Interviewer: How does an antibody grip a surface where greasy side chains lie among long, positively charged ones? The target is a bacterial HicA family toxin from a type II toxin-antitoxin system.

Target sequence: MKVSELRRLLSHNDILLKREGGNHDLYFSPLTGRTFPVSRHKTEELAAGTLAAILRQAGLEKTEVS

Starting antibody Fv: VH: QVQLVQSGAEVKKPGSSVKVSCKASGGFYDFLIISWVRQAPGQGLEWMGWIIPTFSLTNYAQKFQGRVIITADESSNTAYMELNSLKSEDTAVYYCAKLMEEEYDSEGYLSPAGLDIWGQGTMVTVSS VL: DIVLTQTPLSLPVSLGDQASISCRSSQSVLDSGGYNMLHWYLQKPGQSPKLLIYKVSNRFSGVPDRFSGSGSGTDFTLKISRVEAEDLGVYFCSQLGYGLRTTFGAGTKLELK

A model of the two together, with the target as the first chain:
């Protein structure tokens, strides 16, 4: 999954952009109350482990299963 | 420091509605979460829902879905909880409270905690 | 929803006693980051609740060190090493779950014998 696709998924699930940074943006999830970094390199392909960690921090693991 | 100041006590008839206000002194900030919690006389605490005012994003307890409306007005730094179709069992003190944030860890993660700042409470009495 | 069961519901004490209050959850209170999202509040007569302990064992600012929290799994405990008059009131445990949804225990009234 590309970073651009992940960022679109986050937006669709009400995961909020909290703060823009240099290499990473911070997102906030109202599902978990957690803030976590996401790469700004939109064409970058995400490693499976990085994607899984972001989805866990966002609280979207159950959404993928269902 | 942030303080939450609520509107005064109200006496209501069954079938009517009530709208309680909660003003955040010092103002709203991005990602502030205001929760509403009620307590019937001699009873425990019951969570009703929350709002993130800057995004007008809400989440309601299932018990109150369809009867409660939580809103906010950024220009007045005030959140509102409206409860419709009042019954005598809705007699309670209604609190607003702020969800506590923690500082970022070395991994850049911030996790929530409990409700660290509470309003003084608003007594709503529903009687014929 | 997660149910929190507090015991005892009433705890009569003398000043200077050690007090212990139990909170048991119907299921895990771990969040996605591995924190037990279990908190404790004190409500003194005629006052709003106040946060005492967050995430099992962390004392909130201004809370005396005679208050301590512990527990794991589904069993959690609040201890007061030496009860003072200002500690009297109702203690609630609480959990913060998915969607930032909250539940509370029924409360434990700490009162003088």
């Amino acid at each position: 999954m590309k970073v651009s696709e992940l960022r679109r998924l986050l937006s669709h699930n009400d995961i909020l952009l909290k703060r823009e940074g240099g290499n990473h943006d911070l997102y906030f999830s109202p599902l978990t109350g957690r803030t976590f970094p996401v790469s700004r390199h939109k064409t970058e392909e995400l490693a499976a482990g990085t994607l899984a960690a972001i989805l866990r921090q966002a609280g979207l693991e159950k959404t993928e299963v269902s | 420091q942030v303080q939450l100041v609520q509107s005064g006590a109200e006496v209501k008839k069954p079938g009517s509605s009530v709208k309680v206000s909660c003003k955040a002194s010092g103002g709203f900030y991005d990602f502030l979460i205001i929760s509403w919690v009620r307590q019937a006389p001699g009873q425990g605490l019951e969570w009703m829902g929350w709002i993130i005012p800057t995004f007008s994003l809400t989440n309601y307890a299932q018990k109150f879905q369809g009867r409660v409306i939580i809103t906010a007005d950024e220009s007045s730094n005030t959140a509102y909880m409206e409860l419709n179709s009042l019954k005598s069992e809705d007699t309670a003190v209604y609190y607003c409270a702020k969800l506590m944030e923690e500082e970022y860890d070395s991994e850049g993660y911030l996790s929530p905690a409990g409700l660290d700042i509470w309003g003084q409470g608003t007594m709503v009495t529903v009687s014929s | 929803d997660i149910v929190l069961t507090q015991t005892p519901l009433s705890l009569p004490v003398s000043l200077g006693d050690q007090a212990s209050i139990s909170c048991r959850s119907s299921q895990s209170v771990l969040d996605s980051g591995g924190y037990n999202m279990l908190h404790w509040y004190l409500q003194k007569p005629g006052q709003s609740p106040k946060l005492l302990i967050y995430k099992v064992s962390n004392r909130f600012s201004g809370v005396p060190d005679r208050f301590s929290g512990s527990g794991s799994g589904t069993d959690f405990t609040l201890k007061i090493s030496r009860v003072e008059a200002e500690d009297l009131g109702v203690y609630f445990c609480s959990q913060l779950g998915y969607g930032l949804r909250t539940t509370f225990g029924a409360g434990t009234k700490l009162e003088l014998k």

Designer: It has to cover the nonpolar patches while accommodating the charges. The site spans strands carrying L16, K18, F28 and R34 to P37, a loop from P30 to T32, and a helix bearing R56 and Q57. Target residues have no prefix, while H: and L: mark the antibody's heavy and light chains, each numbered sequentially. All structures and outcomes here come from a model, so they are plausible but unverified predictions.

Interviewer: What happens with H:W50->V + H:L110->W?

Designer: Predicted affinity is about level, so the starting design remains the current lead. Shrinking H:W50 in CDR-H2 gives up P30, while H:I52 gains contact with F28. In CDR-H3, tryptophan keeps the backbone hydrogen bond to T35, which needs no particular side chain.

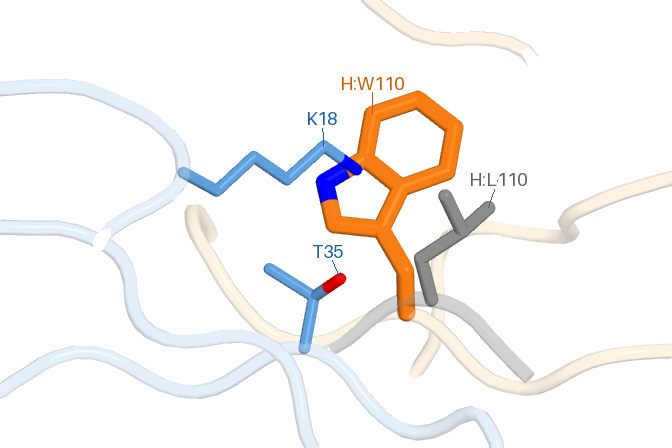
H:L110->W beside K18 and T35, with the old side chain gray, the new one orange and target residues blue. The close-ups each come from a single predicted structure, whose polar contacts are dashed; the description keeps to bonds found in a majority of the models.

Interviewer: And H:S111->T + L:S32->V?

Designer: Predicted affinity is higher, and this candidate becomes the current lead. In CDR-H3, threonine lies against R34 as serine did. In CDR-L1, serine touched only R56, whereas valine reaches T32, R34 and R56 and still has a hydrogen bond there. Arginine's hydrocarbon stem plausibly suits a small nonpolar neighbor, though either edit could contribute.

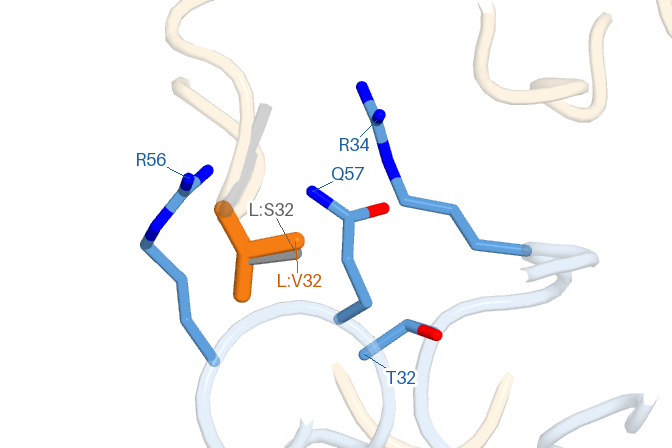
L:S32->V with T32, R34, R56 and Q57.

Interviewer: How does H:F55->Y + L:D31->E compare?

Designer: The modelled interaction gets weaker. Tyrosine in CDR-H2 keeps L16 and adds a hydrogen bond to the L17 backbone. But the longer acid in CDR-L1 loses its salt bridge to R34, which H:E107 takes up, and L:V32 leaves T32. Aspartate's shorter reach may fit better.

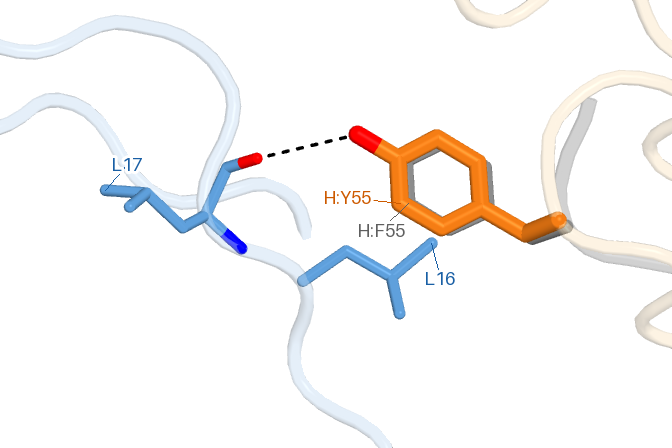
H:F55->Y near L16 and L17.

Interviewer: What about H:I33->L + H:L57->I?

Designer: The pair is predicted to be tolerated, without displacing the current lead. Position H:33 in CDR-H1 loses F28, and H:57 in CDR-H2 trades P30 for a faint touch on L16. Shifting these side chains' branch points changes contacts that seem individually dispensable.

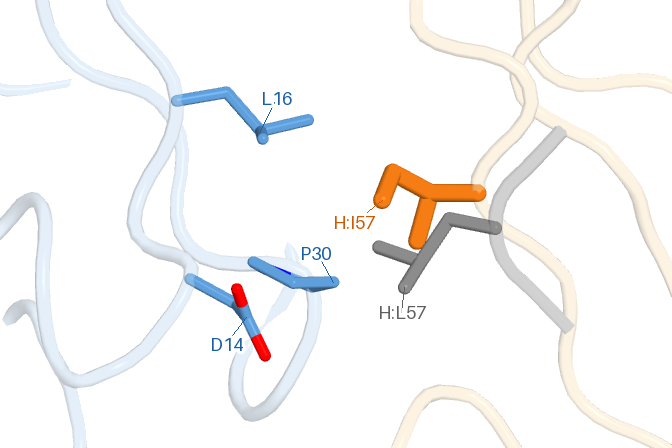
H:L57->I with D14, L16 and P30.

Interviewer: Take H:F31->G + L:G97->R.

Designer: That candidate is far less likely to bind, by the model. The CDR-H1 ring covered L16, K18 and F28, while glycine only grazes K18. Arginine in CDR-L3 merely brushes T32, where glycine brushed L31. Other contacts with P30, L31 and G33 disappear, and a new H:E102 salt bridge to K18 does not rescue it. Lost nonpolar cover is a likely contributor.

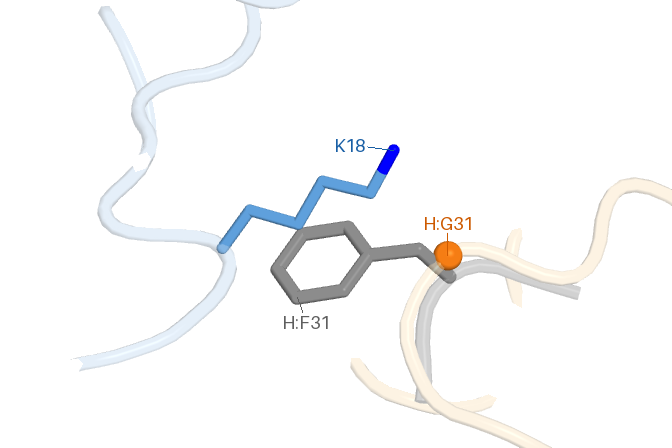
H:F31->G near K18, with the old binder overlaid on the new pose.

Interviewer: And H:F31->Y + L:Y98->V?

Designer: Predicted affinity is much lower. Tyrosine at H:31 retains only K18. In CDR-L3, L:Y98 rested against L31 and G59 and hydrogen-bonded to the G59 backbone, but valine hardly reaches L31. Both positions lose coverage, so the cost cannot be assigned to one.

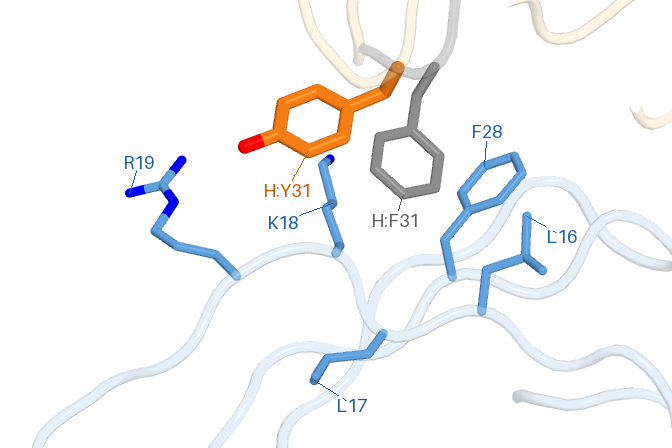
H:F31->Y with L16, L17, K18, R19 and F28.

Interviewer: What follows from H:I52->A + L:Y98->D?

Designer: It is inferior by the score. Alanine in CDR-H2 drops isoleucine's light contacts with L16, F28 and P30. Aspartate loses G59 and only skims L31, probably being too short and polar to replace a ring beside leucine.

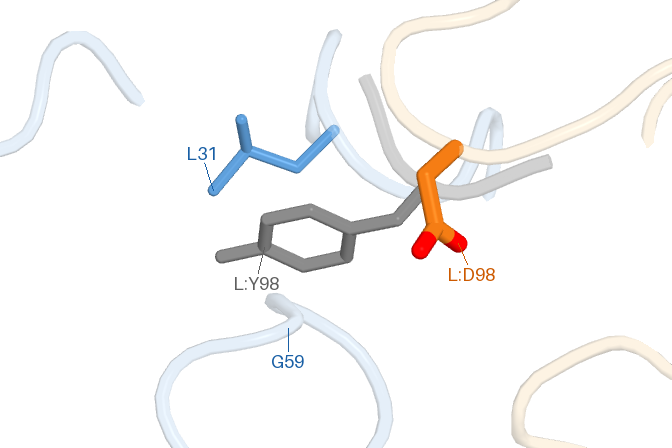
L:Y98->D near L31 and G59.

Interviewer: How about H:Y109->L + H:L110->H?

Designer: The modelled interaction is essentially unchanged, and the current lead stays. In CDR-H3, H:109 exchanges F36, P37 and Q57 for T35, and H:D105 loses a salt bridge to R34. Histidine preserves the backbone pairing with T35, which may matter more here than the side chains do.

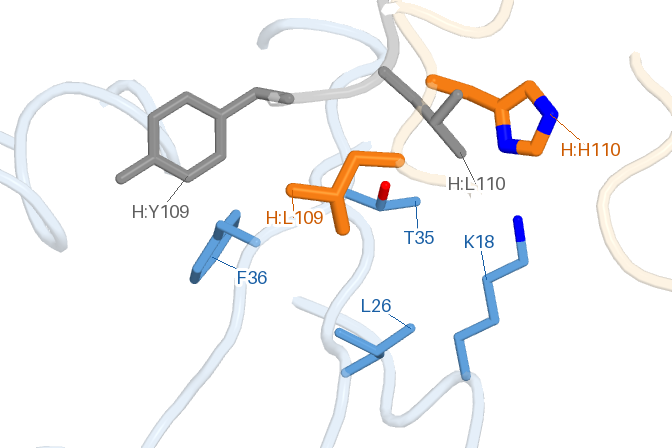
H:Y109->L + H:L110->H with K18, L26, T35 and F36, the old binder overlaid on the new pose.

Interviewer: What does L:Y98->F + L:L100->N do?

Designer: It is predicted to be severely damaging. Phenylalanine keeps L31 but loses G59, lacking a hydroxyl to offer. Also in CDR-L3, leucine lay against P30 and G33, while polar asparagine only brushes T32 and G33. Together they appear to loosen the hold on the target's loop.

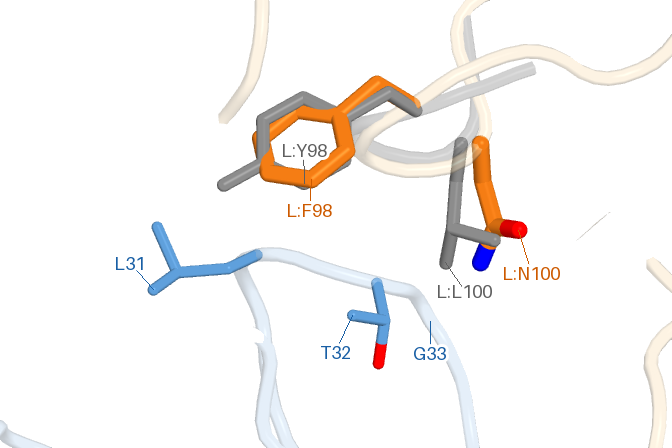
L:Y98->F + L:L100->N with L31, T32 and G33, the old binder overlaid on the new pose.

Interviewer: And H:E102->Y + L:D31->E?

Designer: The modelled interaction gets much weaker. Glutamate at L:31 again loses R34, and L:V32 again leaves T32. Neither residue at H:102 in CDR-H3 makes a lasting contact, so the contacts don't explain why this drop is larger.

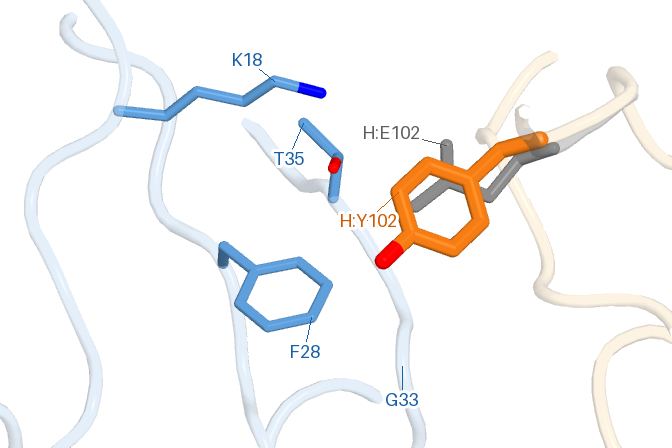
H:E102->Y with K18, F28, G33 and T35.

Interviewer: What of H:E102->Q + L:G33->K?

Designer: Predicted affinity is lower. Glutamine, like glutamate, stays off the target. Lysine in CDR-L1 leans on R34, which glycine scarcely met. Removing an acid and adding a base may be unfavorable against this positive surface.

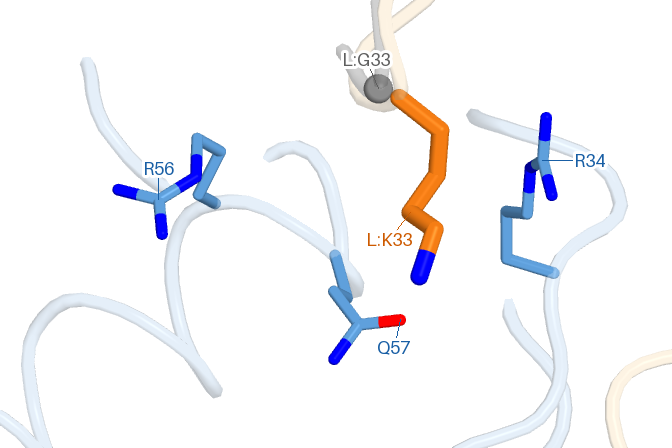
L:G33->K near R34, R56 and Q57.

Interviewer: Consider L:Y35->L + L:L100->F.

Designer: This candidate is less likely to bind, by the model. Either residue at L:35 in CDR-L1 just grazes R34. Phenylalanine keeps G33 but swaps P30 for F28. H:E102 gains K18 and T35, yet H:W50 loses P30, L:V32 loses R34 and L:Y98 loses G59. The larger ring may unsettle its neighbors.

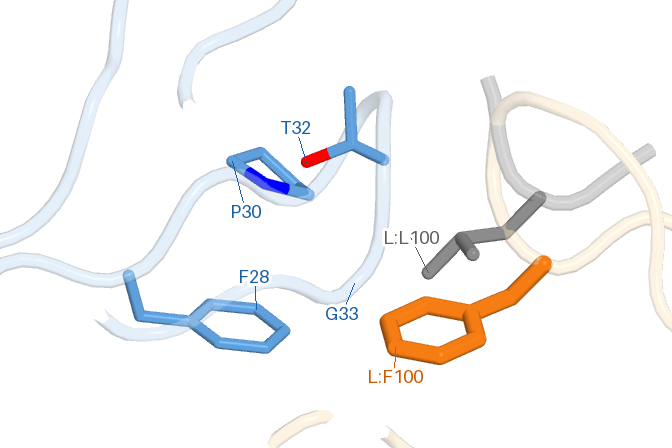
L:L100->F with F28, P30, T32 and G33.

Interviewer: And H:I52->V + L:V32->F?

Designer: It is inferior by the score. Valine at H:52 loses a faint P30 contact. Phenylalanine at L:32 keeps T32 and R56 but gives up R34 and the hydrogen bond, suggesting that a compact side chain sits better between the arginines.

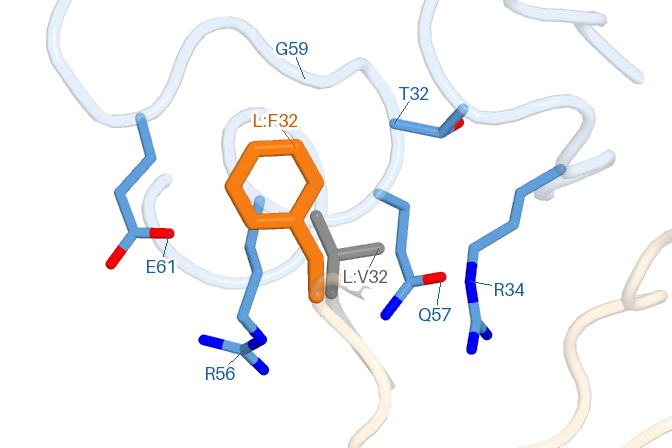
L:V32->F with T32, R34, R56, Q57, G59 and E61.

Interviewer: How does H:I52->F + L:G33->W fare?

Designer: Predicted affinity falls sharply. Phenylalanine settles against L16 and F28, and tryptophan spans T32, R34, R56 and Q57. However, H:F31 loses L16 and F28, and L:V32 loses T32. The new rings seem to displace existing partners.

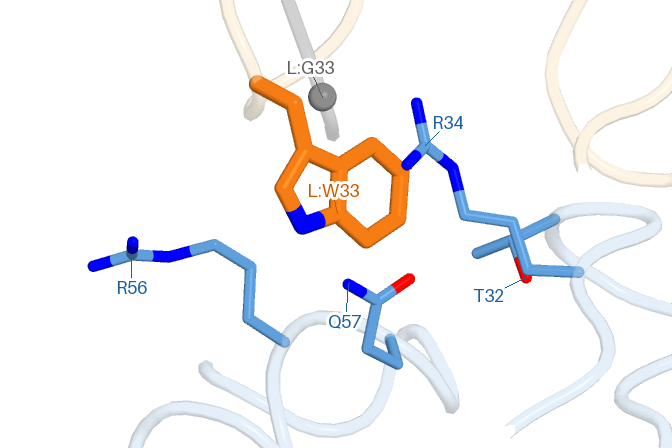
L:G33->W with T32, R34, R56 and Q57.

Interviewer: What about L:G33->F + L:L100->Y?

Designer: The pair is predicted to be highly damaging. The model cannot place this antibody reliably, so nothing firm replaces glycine's brush with R34 or leucine's contacts with P30 and G33. Crowding is possible, but only a guess.

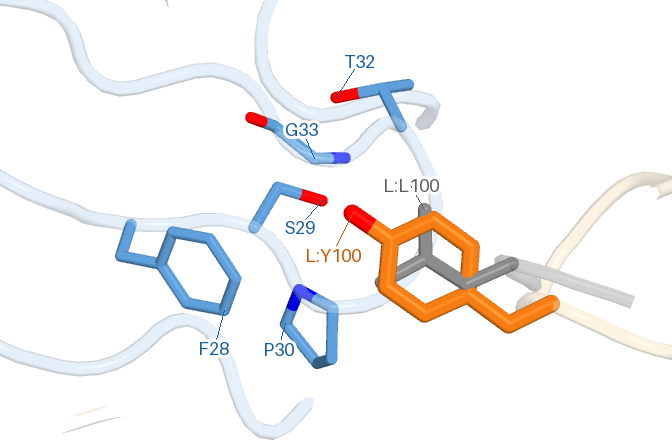
L:L100->Y with F28, S29, P30, T32 and G33.

Interviewer: And H:G108->D + H:P112->L?

Designer: The modelled interaction gets stronger, making this the current lead. Both edits sit in CDR-H3. Aspartate meets L26 and P37, where glycine had no steady contact, and leucine adds F28 to proline's contact with G33. H:Y104 also settles against R34, although H:D105 loses its salt bridge there and H:Y109 leaves F36. Broader coverage of the strands may explain the gain, but neither edit is isolated.

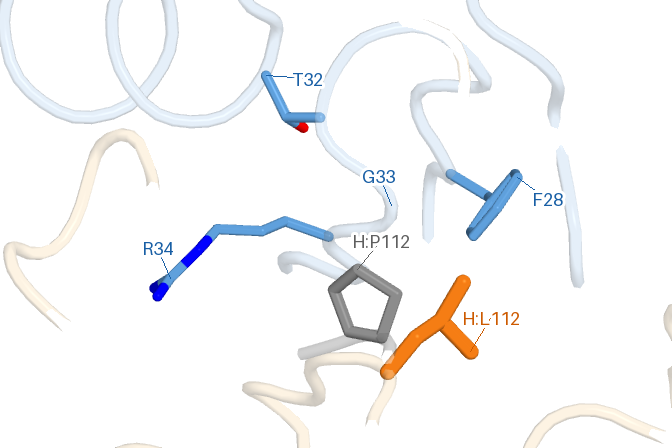
H:P112->L with F28, T32, G33 and R34.

Interviewer: Which design comes out best overall?

Designer: That one, carrying H:G108->D + H:S111->T + H:P112->L + L:S32->V. Its predicted affinity is higher than the starting design's, and its interface is confidently modelled.

Final sequences: VH: QVQLVQSGAEVKKPGSSVKVSCKASGGFYDFLIISWVRQAPGQGLEWMGWIIPTFSLTNYAQKFQGRVIITADESSNTAYMELNSLKSEDTAVYYCAKLMEEEYDSEDYLTLAGLDIWGQGTMVTVSS VL: DIVLTQTPLSLPVSLGDQASISCRSSQSVLDVGGYNMLHWYLQKPGQSPKLLIYKVSNRFSGVPDRFSGSGSGTDFTLKISRVEAEDLGVYFCSQLGYGLRTTFGAGTKLELK

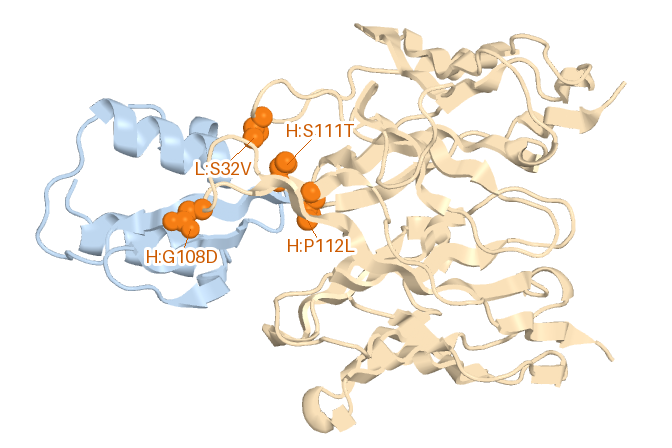
The whole final complex, with the target pale blue, the binder pale orange and side chains that differ from the start as orange spheres.

Interviewer: What does this target want from a binder?

Designer: The predictions favor nonpolar cover over L16, F28 and P30, shared among H:F31, the CDR-H2 side chains, H:L112 and a medium-sized aliphatic residue at L:100. They favor tyrosine at L:98 against L31, although its G59 hydrogen bond is absent from the final model. Around R34 they favor a short acid at L:31 and compact valine at L:32, while H:E101 pairs with K18 and H:D108 reaches L26 and P37. Backbone hydrogen bonds join L:G99 to L31 and H:110 to T35, the latter accepting varied side chains.

Since the edits come in pairs, individual preferences remain inferences. The predictions argue against replacing H:F31, L:Y98 or H:E102, lengthening L:D31, putting bulk or positive charge at L:G33, and placing rings or asparagine at L:100. New contacts seem most useful where they fill unused space without dislodging the main ones.